The target is a DUF6841 domain-containing protein from Alphaproteobacteria.

Target sequence: MDLTQTLTAFYRDYITAWNAREFDRLAGFFDEPCMVATPDGAQSFASLADYQARQRQSFAAYEARGYSHTAVGELAVTPFGPGLALMDAPDVRRMHRDGSIMERRTAHYMLRLTPDGWRFVLVASYIIA

Starting minibinder: MKSKLTLDAELDEDGTEFTLTLKSEDGDKDALQKFSKRFDAIMKGASPTVDVTKELDDNAVLTIILRKKN

A model of the two together, with the target as the first chain:
């Protein structure tokens, strides 16, 4: 399986875990340390426990707004070797329970291969509309 | 032709400096420069909240330091 197929499957699994609110599993997609950067704030995490706490806060905020799930479109993978890649997710939609789109975002990921598998190291995400 | 870049990531003890260190085993500075340009593009939307310092040295090591903006 080429790197694009591998990382696309990795991202699908991540989105599945995200939509299922599987917080313990979600943390396992990330490396220590990792960073999340948005136009509303940036935060680095030395531990996956701290990252999981951030994830729970994010979900609480979204759910207060009627959030249901995230839908994603096509992905683009740019490899920089067998163990380093950038991934673009240009169409990330936070969906409301009523079927409308709450927000449309782009997300960019830096991924590296560790002894335990692929991990996100950095996420840059922002609203595009 | 794929480059062979490796990445290490470190966060300082205070949690204020997130450092990405990229190396090319083959001394491929062009691959590191391509990564650097792509990094700028992916961080563009987050620039209001993140300061980025980058340096590519003569040993084909790219260092990127990210800090939260106040």
């Amino acid at each position: 399986m080429d790197l694009t197929q591998t990382l696309t499957a990795f991202y699908r699994d991540y989105i599945t875990a995200w939509n299922a609110r599987e917080f313990d599993r979600l943390a396992g997609f990330f490396d220590e340390p990792c960073m999340v950067a948005t136009p509303d704030g940036a935060q680095s995490f030395a531990s996956l426990a701290d990252y999981q706490a951030r994830q729970r806060q994010s979900f609480a905020a979204y759910e207060a707004r009627g959030y249901s799930h995230t839908a994603v479109g096509e992905l683009a993978v740019t490899p920089f070797g067998p163990g380093l890649a950038l991934m673009d997710a240009p169409d990330v939609r936070r969906m409301h329970r009523d079927g409308s789109i709450m927000e449309r975002r782009t997300a960019h990921y830096m991924l590296r291969l560790t002894p335990d598998g692929w991990r996100f190291v950095l996420v840059a995400s922002y609203i595009i509309a | 032709m794929k480059s062979k870049l490796t990445l290490d990531a470190e966060l300082d003890e205070d949690g204020t400096e997130f450092t990405l260190t990229l190396k090319s085993e083959d001394g491929d500075k062009d691959a590191l420069q391509k990564f650097s340009k792509r990094f700028d593009a992916i961080m563009k939307g987050a620039s209001p909240t993140v300061d980025v310092t980058k340096e590519l040295d003569d040993n084909a090591v790219l260092t990127i330091i990210l800090r939260k903006k106040n």

The structures and binding effects below may be plausible, but all are computed predictions rather than measurements.

## Candidate 1

The binder receives L5K, E10R, V50A and K68I. Its first-strand Leu5 packs on target Phe80 and Leu84 and shares a backbone hydrogen bond with Phe80. Val50 touches target Met35, while Glu10 and Lys68 only graze the surface.

With these mutations in the starting template, predicted binding weakens. Lys5 loses Leu84 and the hydrogen bond, and Ala50 loses Met35. These losses probably outweigh Ile68's new packing on target Met35 and Ser44.

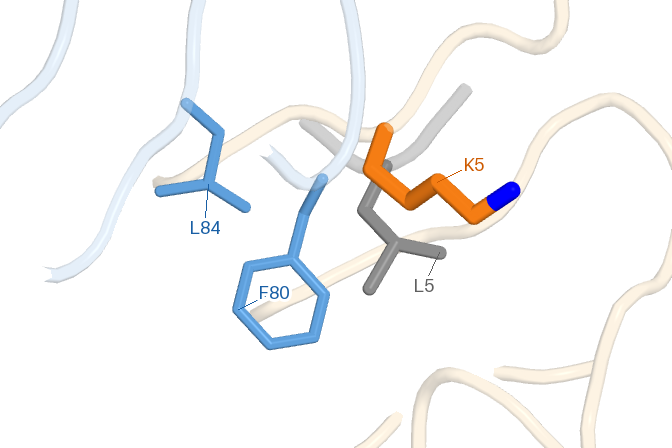
L5K beside target Phe80 and Leu84, with the old side chain gray, the new one orange and target residues blue. Throughout, dashed lines are the polar contacts of just the one model drawn; the text counts only contacts that most of the models share.

## Candidate 2

L7E and A9Y alter the first strand. Binder Leu7 rests on target Leu84, Met110, Arg112 and Val121, and Ala9 brushes Pro33 and Val121.

The modelled complex is much weaker. Glu7 forms a salt bridge with target Arg112 but abandons its three nonpolar partners. Tyr9 hydrogen-bonds to target Asp31 and Arg112, yet the new polar contacts apparently cannot replace hydrophobic packing.

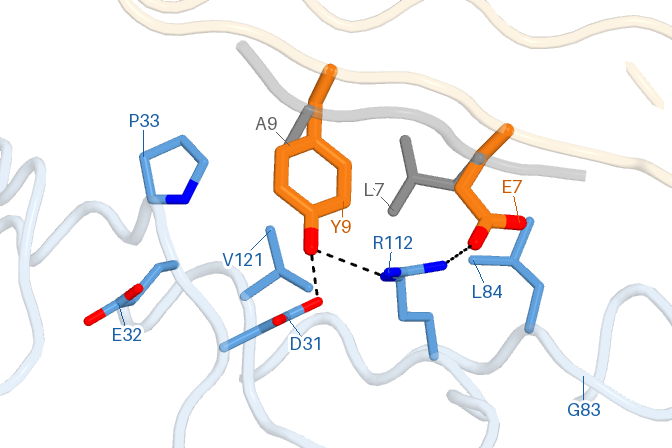
L7E and A9Y with target Asp31, Pro33, Leu84, Arg112 and Val121.

## Candidate 3

The mutations are F35M and L66M. Phe35, on the binder's helix, covers target Phe80, Leu84, Leu86 and Met110. Leu66, on its fourth strand, touches target Met35.

The pair is predicted to be neutral for binding, and the template stays. Both methionines keep their predecessors' partners, suggesting that a flexible, nonpolar chain can fill either space.

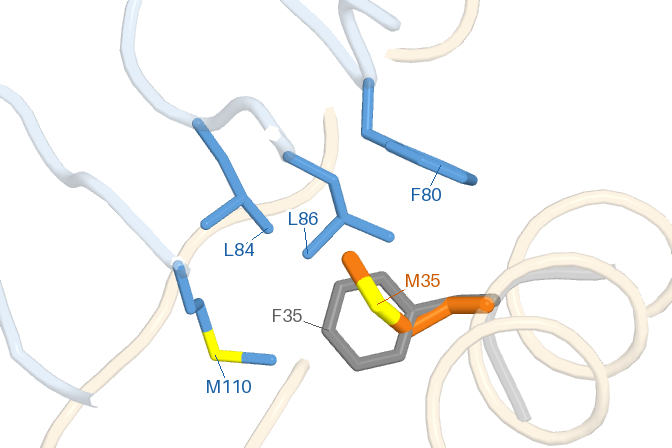
F35M among target Phe80, Leu84, Leu86 and Met110.

## Candidate 4

Next come R38K and A46M. The binder's helical Arg38 hydrogen-bonds to target Thr78, packs on Phe80 and pairs with Asp88. Ala46, in the following loop, touches only target Ala37.

Predicted binding goes up, and this candidate becomes the template. Lys38 keeps the salt bridge and trades its other contacts for target Leu86. Met46 stretches across target Ala37, Thr38, Pro39, Ala124 and Ser125. Filling that space is a likely source of the gain, though neither mutation is tested alone.

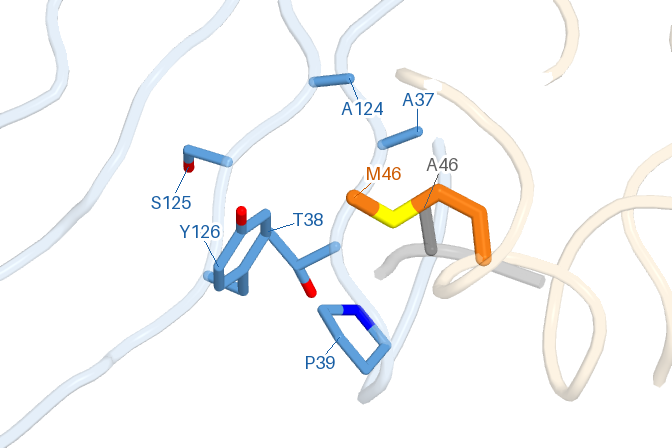
A46M with target Ala37, Thr38, Pro39, Ala124, Ser125 and Tyr126.

## Candidate 5

This candidate combines L7Y, A31S, K34E and M46F. Binder Leu7 and Met46 occupy the patches just described, while in the helix Ala31 grazes target Phe80 and Lys34 packs against it.

Computed association is strongly disfavored relative to the template. Tyr7 loses target Leu84, and binder Leu5 lets go of Phe80. Phe46 keeps methionine's partners and adds target Tyr126, so the trouble may lie in a bulky Tyr7 displacing the first strand.

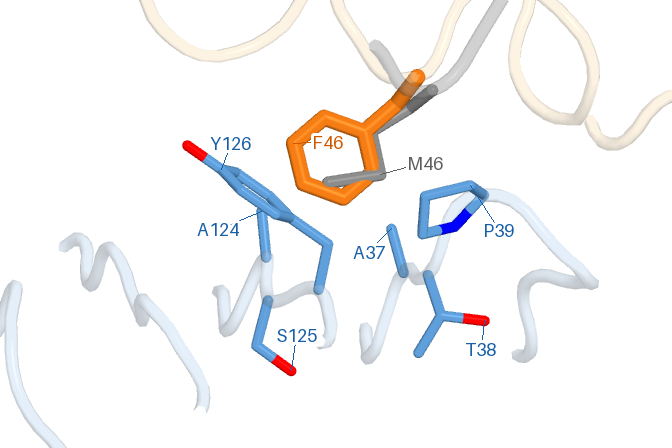
M46F with target Ala37, Thr38, Pro39, Ala124, Ser125 and Tyr126.

## Candidate 6

L7I and F35W change two binder residues that share target Leu84 and Met110.

The predicted complex is far looser than the template's. Ile7 misses target Val121, and Trp35 loses Leu84 and Leu86. Both remain hydrophobic, which suggests that shape matters here: isoleucine branches earlier than leucine, and tryptophan may be too broad.

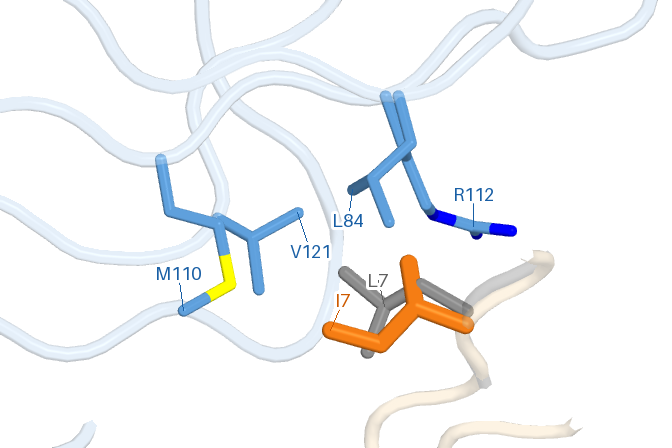
L7I with target Leu84, Met110, Arg112 and Val121.

## Candidate 7

The binder takes K4T and M43L. Lys4, in the opening loop, touches target Pro82. Helical Met43 lightly contacts target Ala37, Leu122 and Ala124.

When these are introduced, modelled binding weakens. Thr4 keeps Pro82, Leu43 grazes only Ala124, and binder Val50 slips off target Met35. Such small shifts do not clearly explain the result.

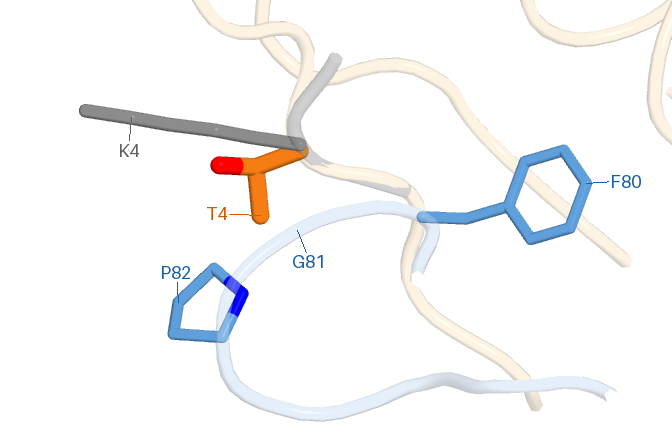
K4T near target Phe80, Gly81 and Pro82.

## Candidate 8

F18I and F39H replace two binder phenylalanines. Phe18, on the second strand, lies against target Pro33, Cys34, Met35 and Val121. Helical Phe39 packs on target Met110 and Leu122.

The complex is predicted to be weaker. Ile18 gains target Ser44 but loses Pro33 and Val121, and the more polar His39 makes only glancing contact. Large nonpolar rings seem better suited to this greasy surface.

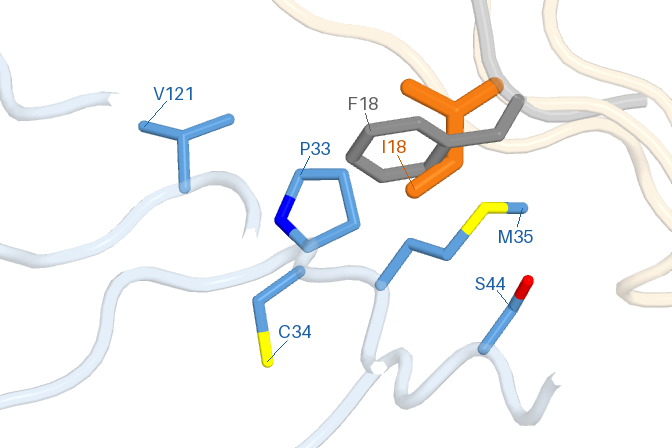
F18I with target Pro33, Cys34, Met35, Ser44 and Val121.

## Candidate 9

The mutations are L11V, G45Y, T49V and K68I. Binder Leu11 touches target Pro33, Ser44 and Ala46, and Gly45 skims Pro39. Loop residue Thr49 hydrogen-bonds to the target's Thr38 backbone and packs on Pro39, Asp40 and Gly41. Lys68, on the fourth strand, touches target Ala42.

The set is a predicted upgrade to binding and becomes the template. Tyr45 reaches target Tyr126, and Ile68 spreads over Met35, Ala42, Gln43 and Ser44. Val49 gives up the hydrogen bond and sits on target Asp40, Gly41 and Ala42. Val11 releases target Ser44, which now hydrogen-bonds to binder Gly15's backbone. Broader packing plausibly helps, but no mutation can take sole credit, and K68I also appears in the weaker candidate 1.

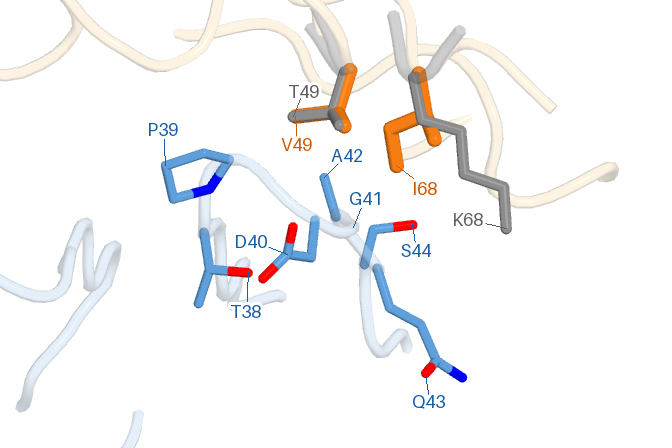
T49V and K68I along target residues Thr38 to Ser44.

## Candidate 10

This candidate carries K4E, L5I, I42M and K44A. Binder Lys4 brushes the target around Pro82, Leu5 holds Phe80 and Leu84, and helical Ile42 packs on Leu86 and His108. Lys44 has no lasting contact.

Predicted binding is flat, so the template stays. Ile5 keeps only target Leu84, and the backbone bonds to Phe80 and Gly81 disappear. Met42 touches target His108, Tyr109 and Leu122, perhaps compensating.

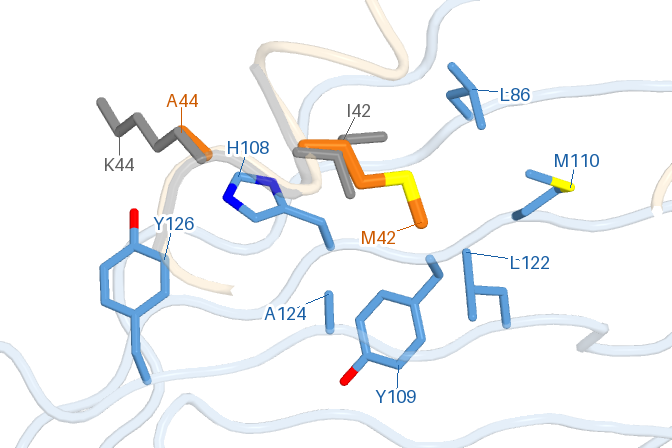
I42M and K44A with target Leu86, His108, Tyr109 and Leu122.

## Candidate 11

F35V and M46T replace binder Phe35, on the target's Phe80 patch, and Met46, which spans Ala37 and Ala124.

Modelled association is less favorable than the template's. Val35 retains only target Phe80, and Thr46 only Ala37. These short, branched side chains probably leave both spaces underfilled.

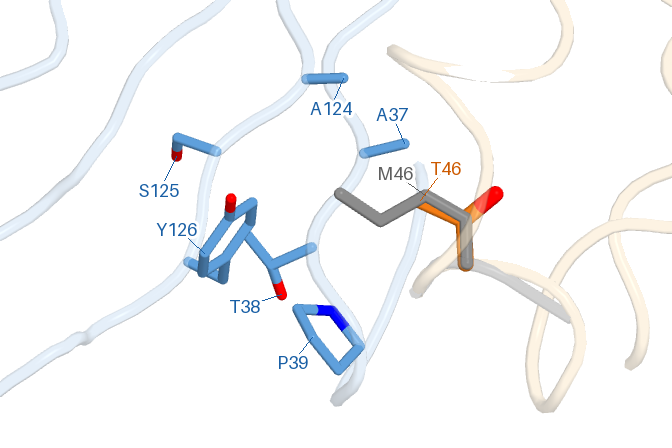
M46T with target Ala37, Thr38, Pro39, Ala124 and Ser125.

## Candidate 12

F18I, K38R, M43A and I68N go in together. Binder Phe18 and Ile68 both touch target Met35, Lys38 pairs with Asp88, and Met43 grazes Leu122 and Ala124.

The binder is predicted to hold more loosely than the template. Ile18 again loses target Val121, and Ala43 makes no steady contact. Asn68 hydrogen-bonds to the target's Ala42 backbone but packs nowhere else, and the backbone bonds to Phe80 and Gly81 go. Arg38 regains target Thr78 and Phe80, apparently too little to offset the losses.

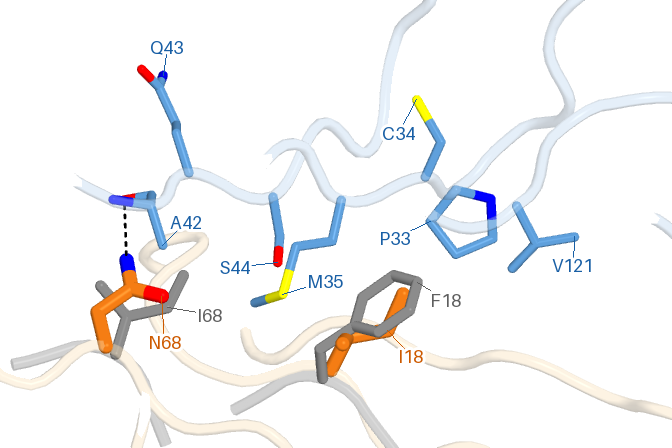
F18I and I68N with target Pro33, Met35, Ala42, Ser44 and Val121.

## Candidate 13

The mutations are K38N, I42M, M46Q and I68K. In the template, Lys38 pairs with target Asp88, Ile42 touches Leu86 and His108, Met46 covers the Ala37 region, and Ile68 lies along Ala42 to Ser44.

Introducing them weakens predicted binding. The binder settles in a different orientation, with Asn38 at target Ser44, Met42 at Met35, Gln46 at Leu84 and Lys68 at Phe80. Losing the salt bridge and two nonpolar anchors together may remove what held the earlier arrangement.

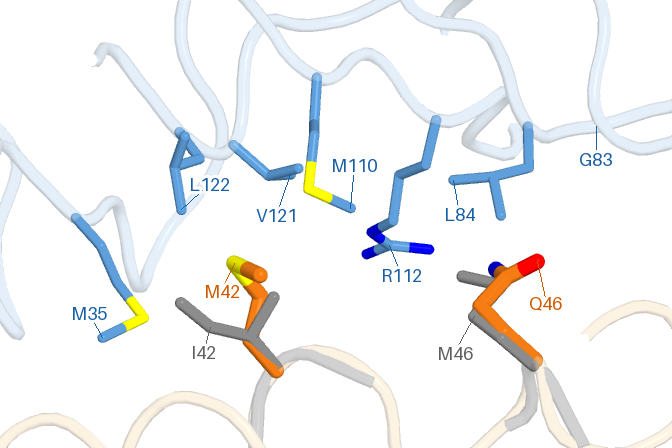
M46Q and I42M near target Met35, Leu84, Met110 and Leu122, with the old binder laid onto the new pose.

## Candidate 14

This set is K38R, F39Y, M46I and L66Y. Binder Lys38 contacts target Leu86 and Asp88, Phe39 touches Met110, Met46 spans Ala37 to Pro39 plus Ala124 and Ser125, and Leu66 touches Met35.

The computed complex is much weaker. Arg38 keeps the salt bridge, but Ile46 loses target Pro39 and Ser125. Both tyrosines reach target Leu122, while binder Val50 and Ile68 come off Met35. The added bulk and hydroxyl groups may disturb this nonpolar region.

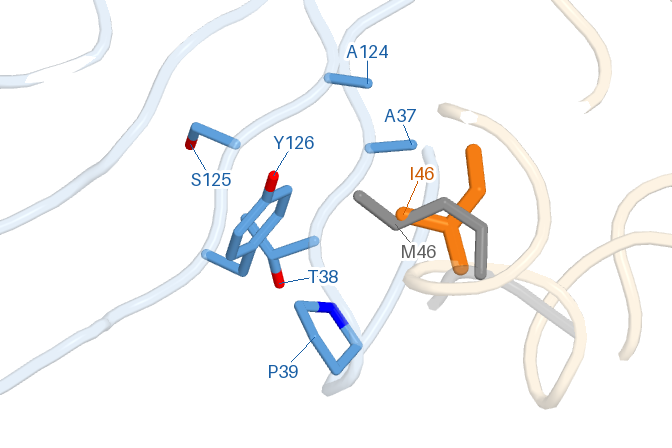
M46I with target Ala37, Thr38, Pro39, Ala124 and Ser125.

## Candidate 15

The binder receives F18Y, K34W, F35Y and M46Q. Its Phe18 sits by target Met35 and Val121, Lys34 and Phe35 share Phe80, and Met46 covers the Ala37 region.

This is a large downgrade in predicted binding. No reliable bound arrangement emerges, so there are no contacts to interpret. Placing polar groups at three hydrophobic anchors is one possible cause.

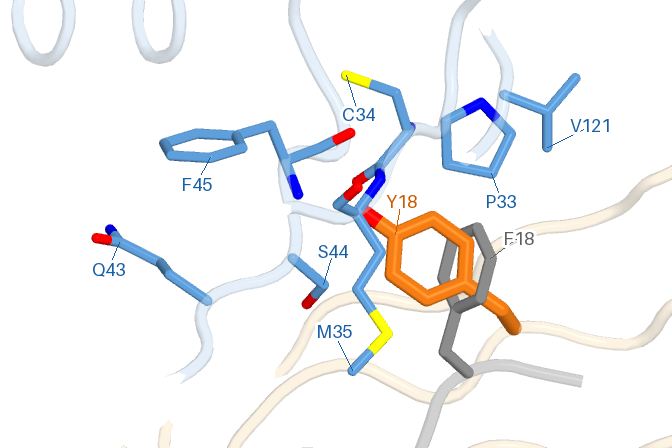
F18Y near target Pro33, Cys34, Met35 and Val121, with the variant laid onto the earlier design's pose.

## Candidate 16

I42M and V49T change binder Ile42, against target Leu86 and His108, and Val49, against Asp40, Gly41 and Ala42.

Predicted binding stays level with the template. Met42 keeps both partners, and Thr49 restores the hydrogen bond to the target's Thr38 backbone. Valine and threonine are similar in shape, which may explain why either fits.

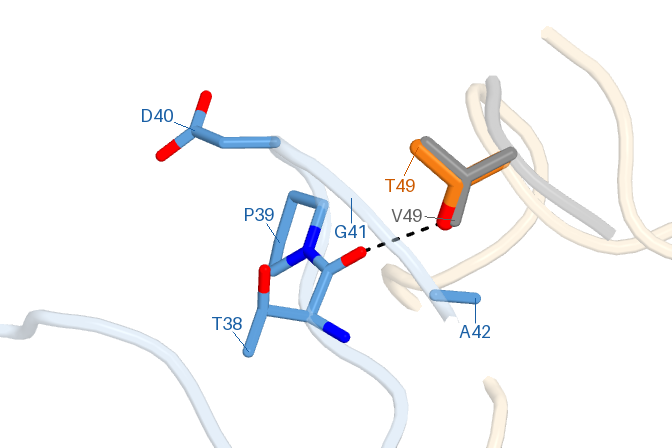
V49T beside target residues Thr38 to Ala42.

## Candidate 17

Here A31L accompanies V49T. Binder Ala31 just reaches target Phe80, and Val49 lies on the Asp40 turn.

The modelled association is on par with the template's. Thr49 again bonds to target Thr38. Leu31 packs on Phe80, but the backbone bonds to target Phe80 and Gly81 are lost, possibly cancelling any benefit.

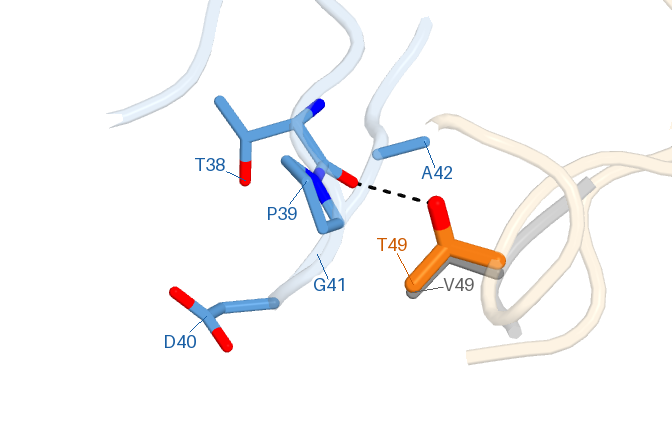
V49T with target Thr38, Pro39, Asp40, Gly41 and Ala42.

## Candidate 18

D26E and K54A join I42M and V49T. Binder Asp26 and Lys54 have no persistent target contacts, Ile42 touches Leu86 and His108, and Val49 rests on the Asp40 turn.

The predicted outcome is again comparable to the template. Glu26 and Ala54 stay clear of the target, Met42 adds Tyr109, and Thr49 bonds to Thr38. The repeated tolerance of threonine suggests that T49V contributes little to candidate 9's gain.

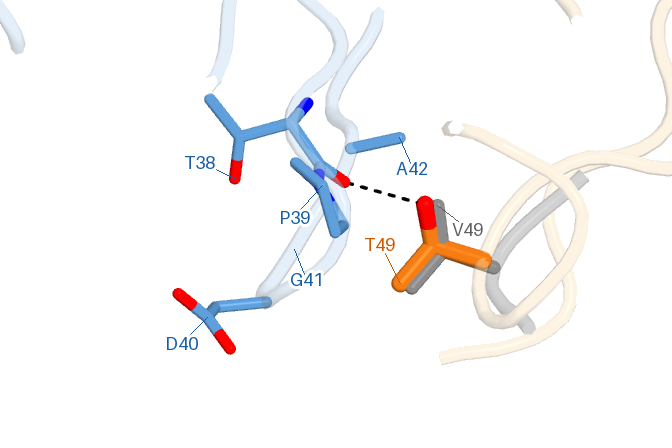
V49T against the target segment from Thr38 to Ala42.

## Candidate 19

The mutations are F35L, K38Y, M43W and V49I. Binder Phe35 covers the target's Phe80 patch, Lys38 pairs with Asp88, Met43 skims Leu122 and Ala124, and Val49 touches Asp40 to Ala42.

With these in the template, predicted binding falls sharply. Leu35 loses target Leu84 and Leu86, and Tyr38 replaces the salt bridge with a hydrogen bond. Ile49 shifts to target Pro39 and Gly41. Trp43 packs on target Ala37, Leu122 and Ala124, but seemingly cannot make up for the weakened helix contacts.

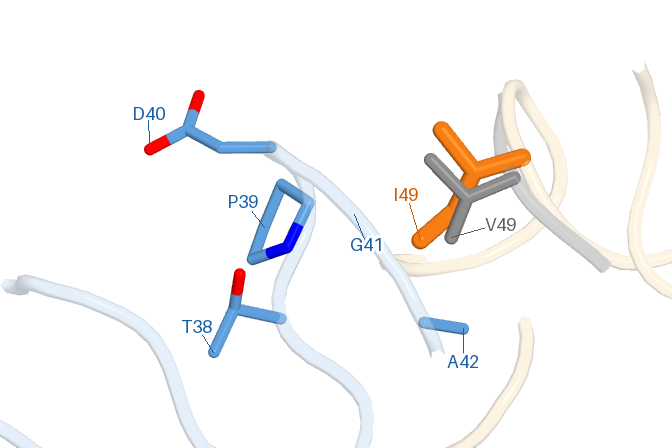
V49I beside target Thr38, Pro39, Asp40, Gly41 and Ala42.

## What the predictions favor

Candidate 9 is the best design overall, with better predicted binding than the start. It carries L11V, R38K, G45Y, A46M, T49V and K68I.

Final sequence: MKSKLTLDAEVDEDGTEFTLTLKSEDGDKDALQKFSKKFDAIMKYMSPVVDVTKELDDNAVLTIILRIKN

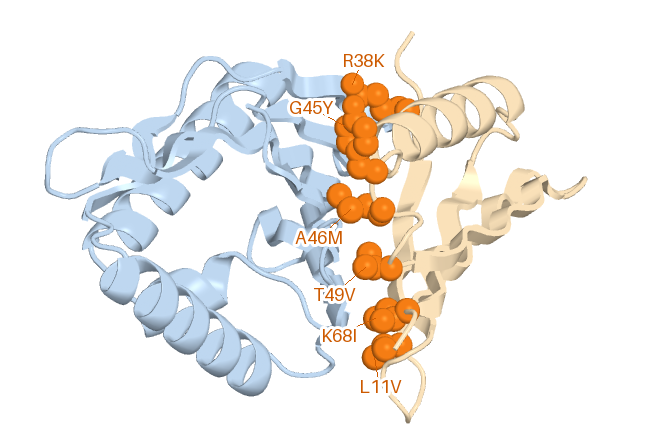
The whole final complex, with the target pale blue, the binder pale orange and side chains that differ from the start as orange spheres.

Since mutations always come in groups, preferences at single positions are inferences. The predictions favor close-fitting hydrophobic coverage of the target's strands. Around target Phe80, Leu84, Leu86, Met110 and Val121, that means binder Leu5, Leu7 and Phe39, with phenylalanine or methionine at 35. Around target Pro33 and Met35, it means Phe18, supported by Val50 and leucine or methionine at 66.

Toward the edges, the models favor a long, unbranched Met46 between target Ala37 and Ala124, Tyr45 against Tyr126, and Ile68 along Ala42 to Ser44. A positive side chain at binder position 38 pairs with target Asp88. Position 42 accepts isoleucine or methionine, and position 49 valine or threonine.

The predictions argue against charge at binder positions 5 and 7, reshaping Leu7, shrinking Phe18, putting short or oversized residues at 35, and adding polarity at 39 or 46. New hydrogen bonds and salt bridges do not appear to repay the loss of well-fitted nonpolar packing on this target.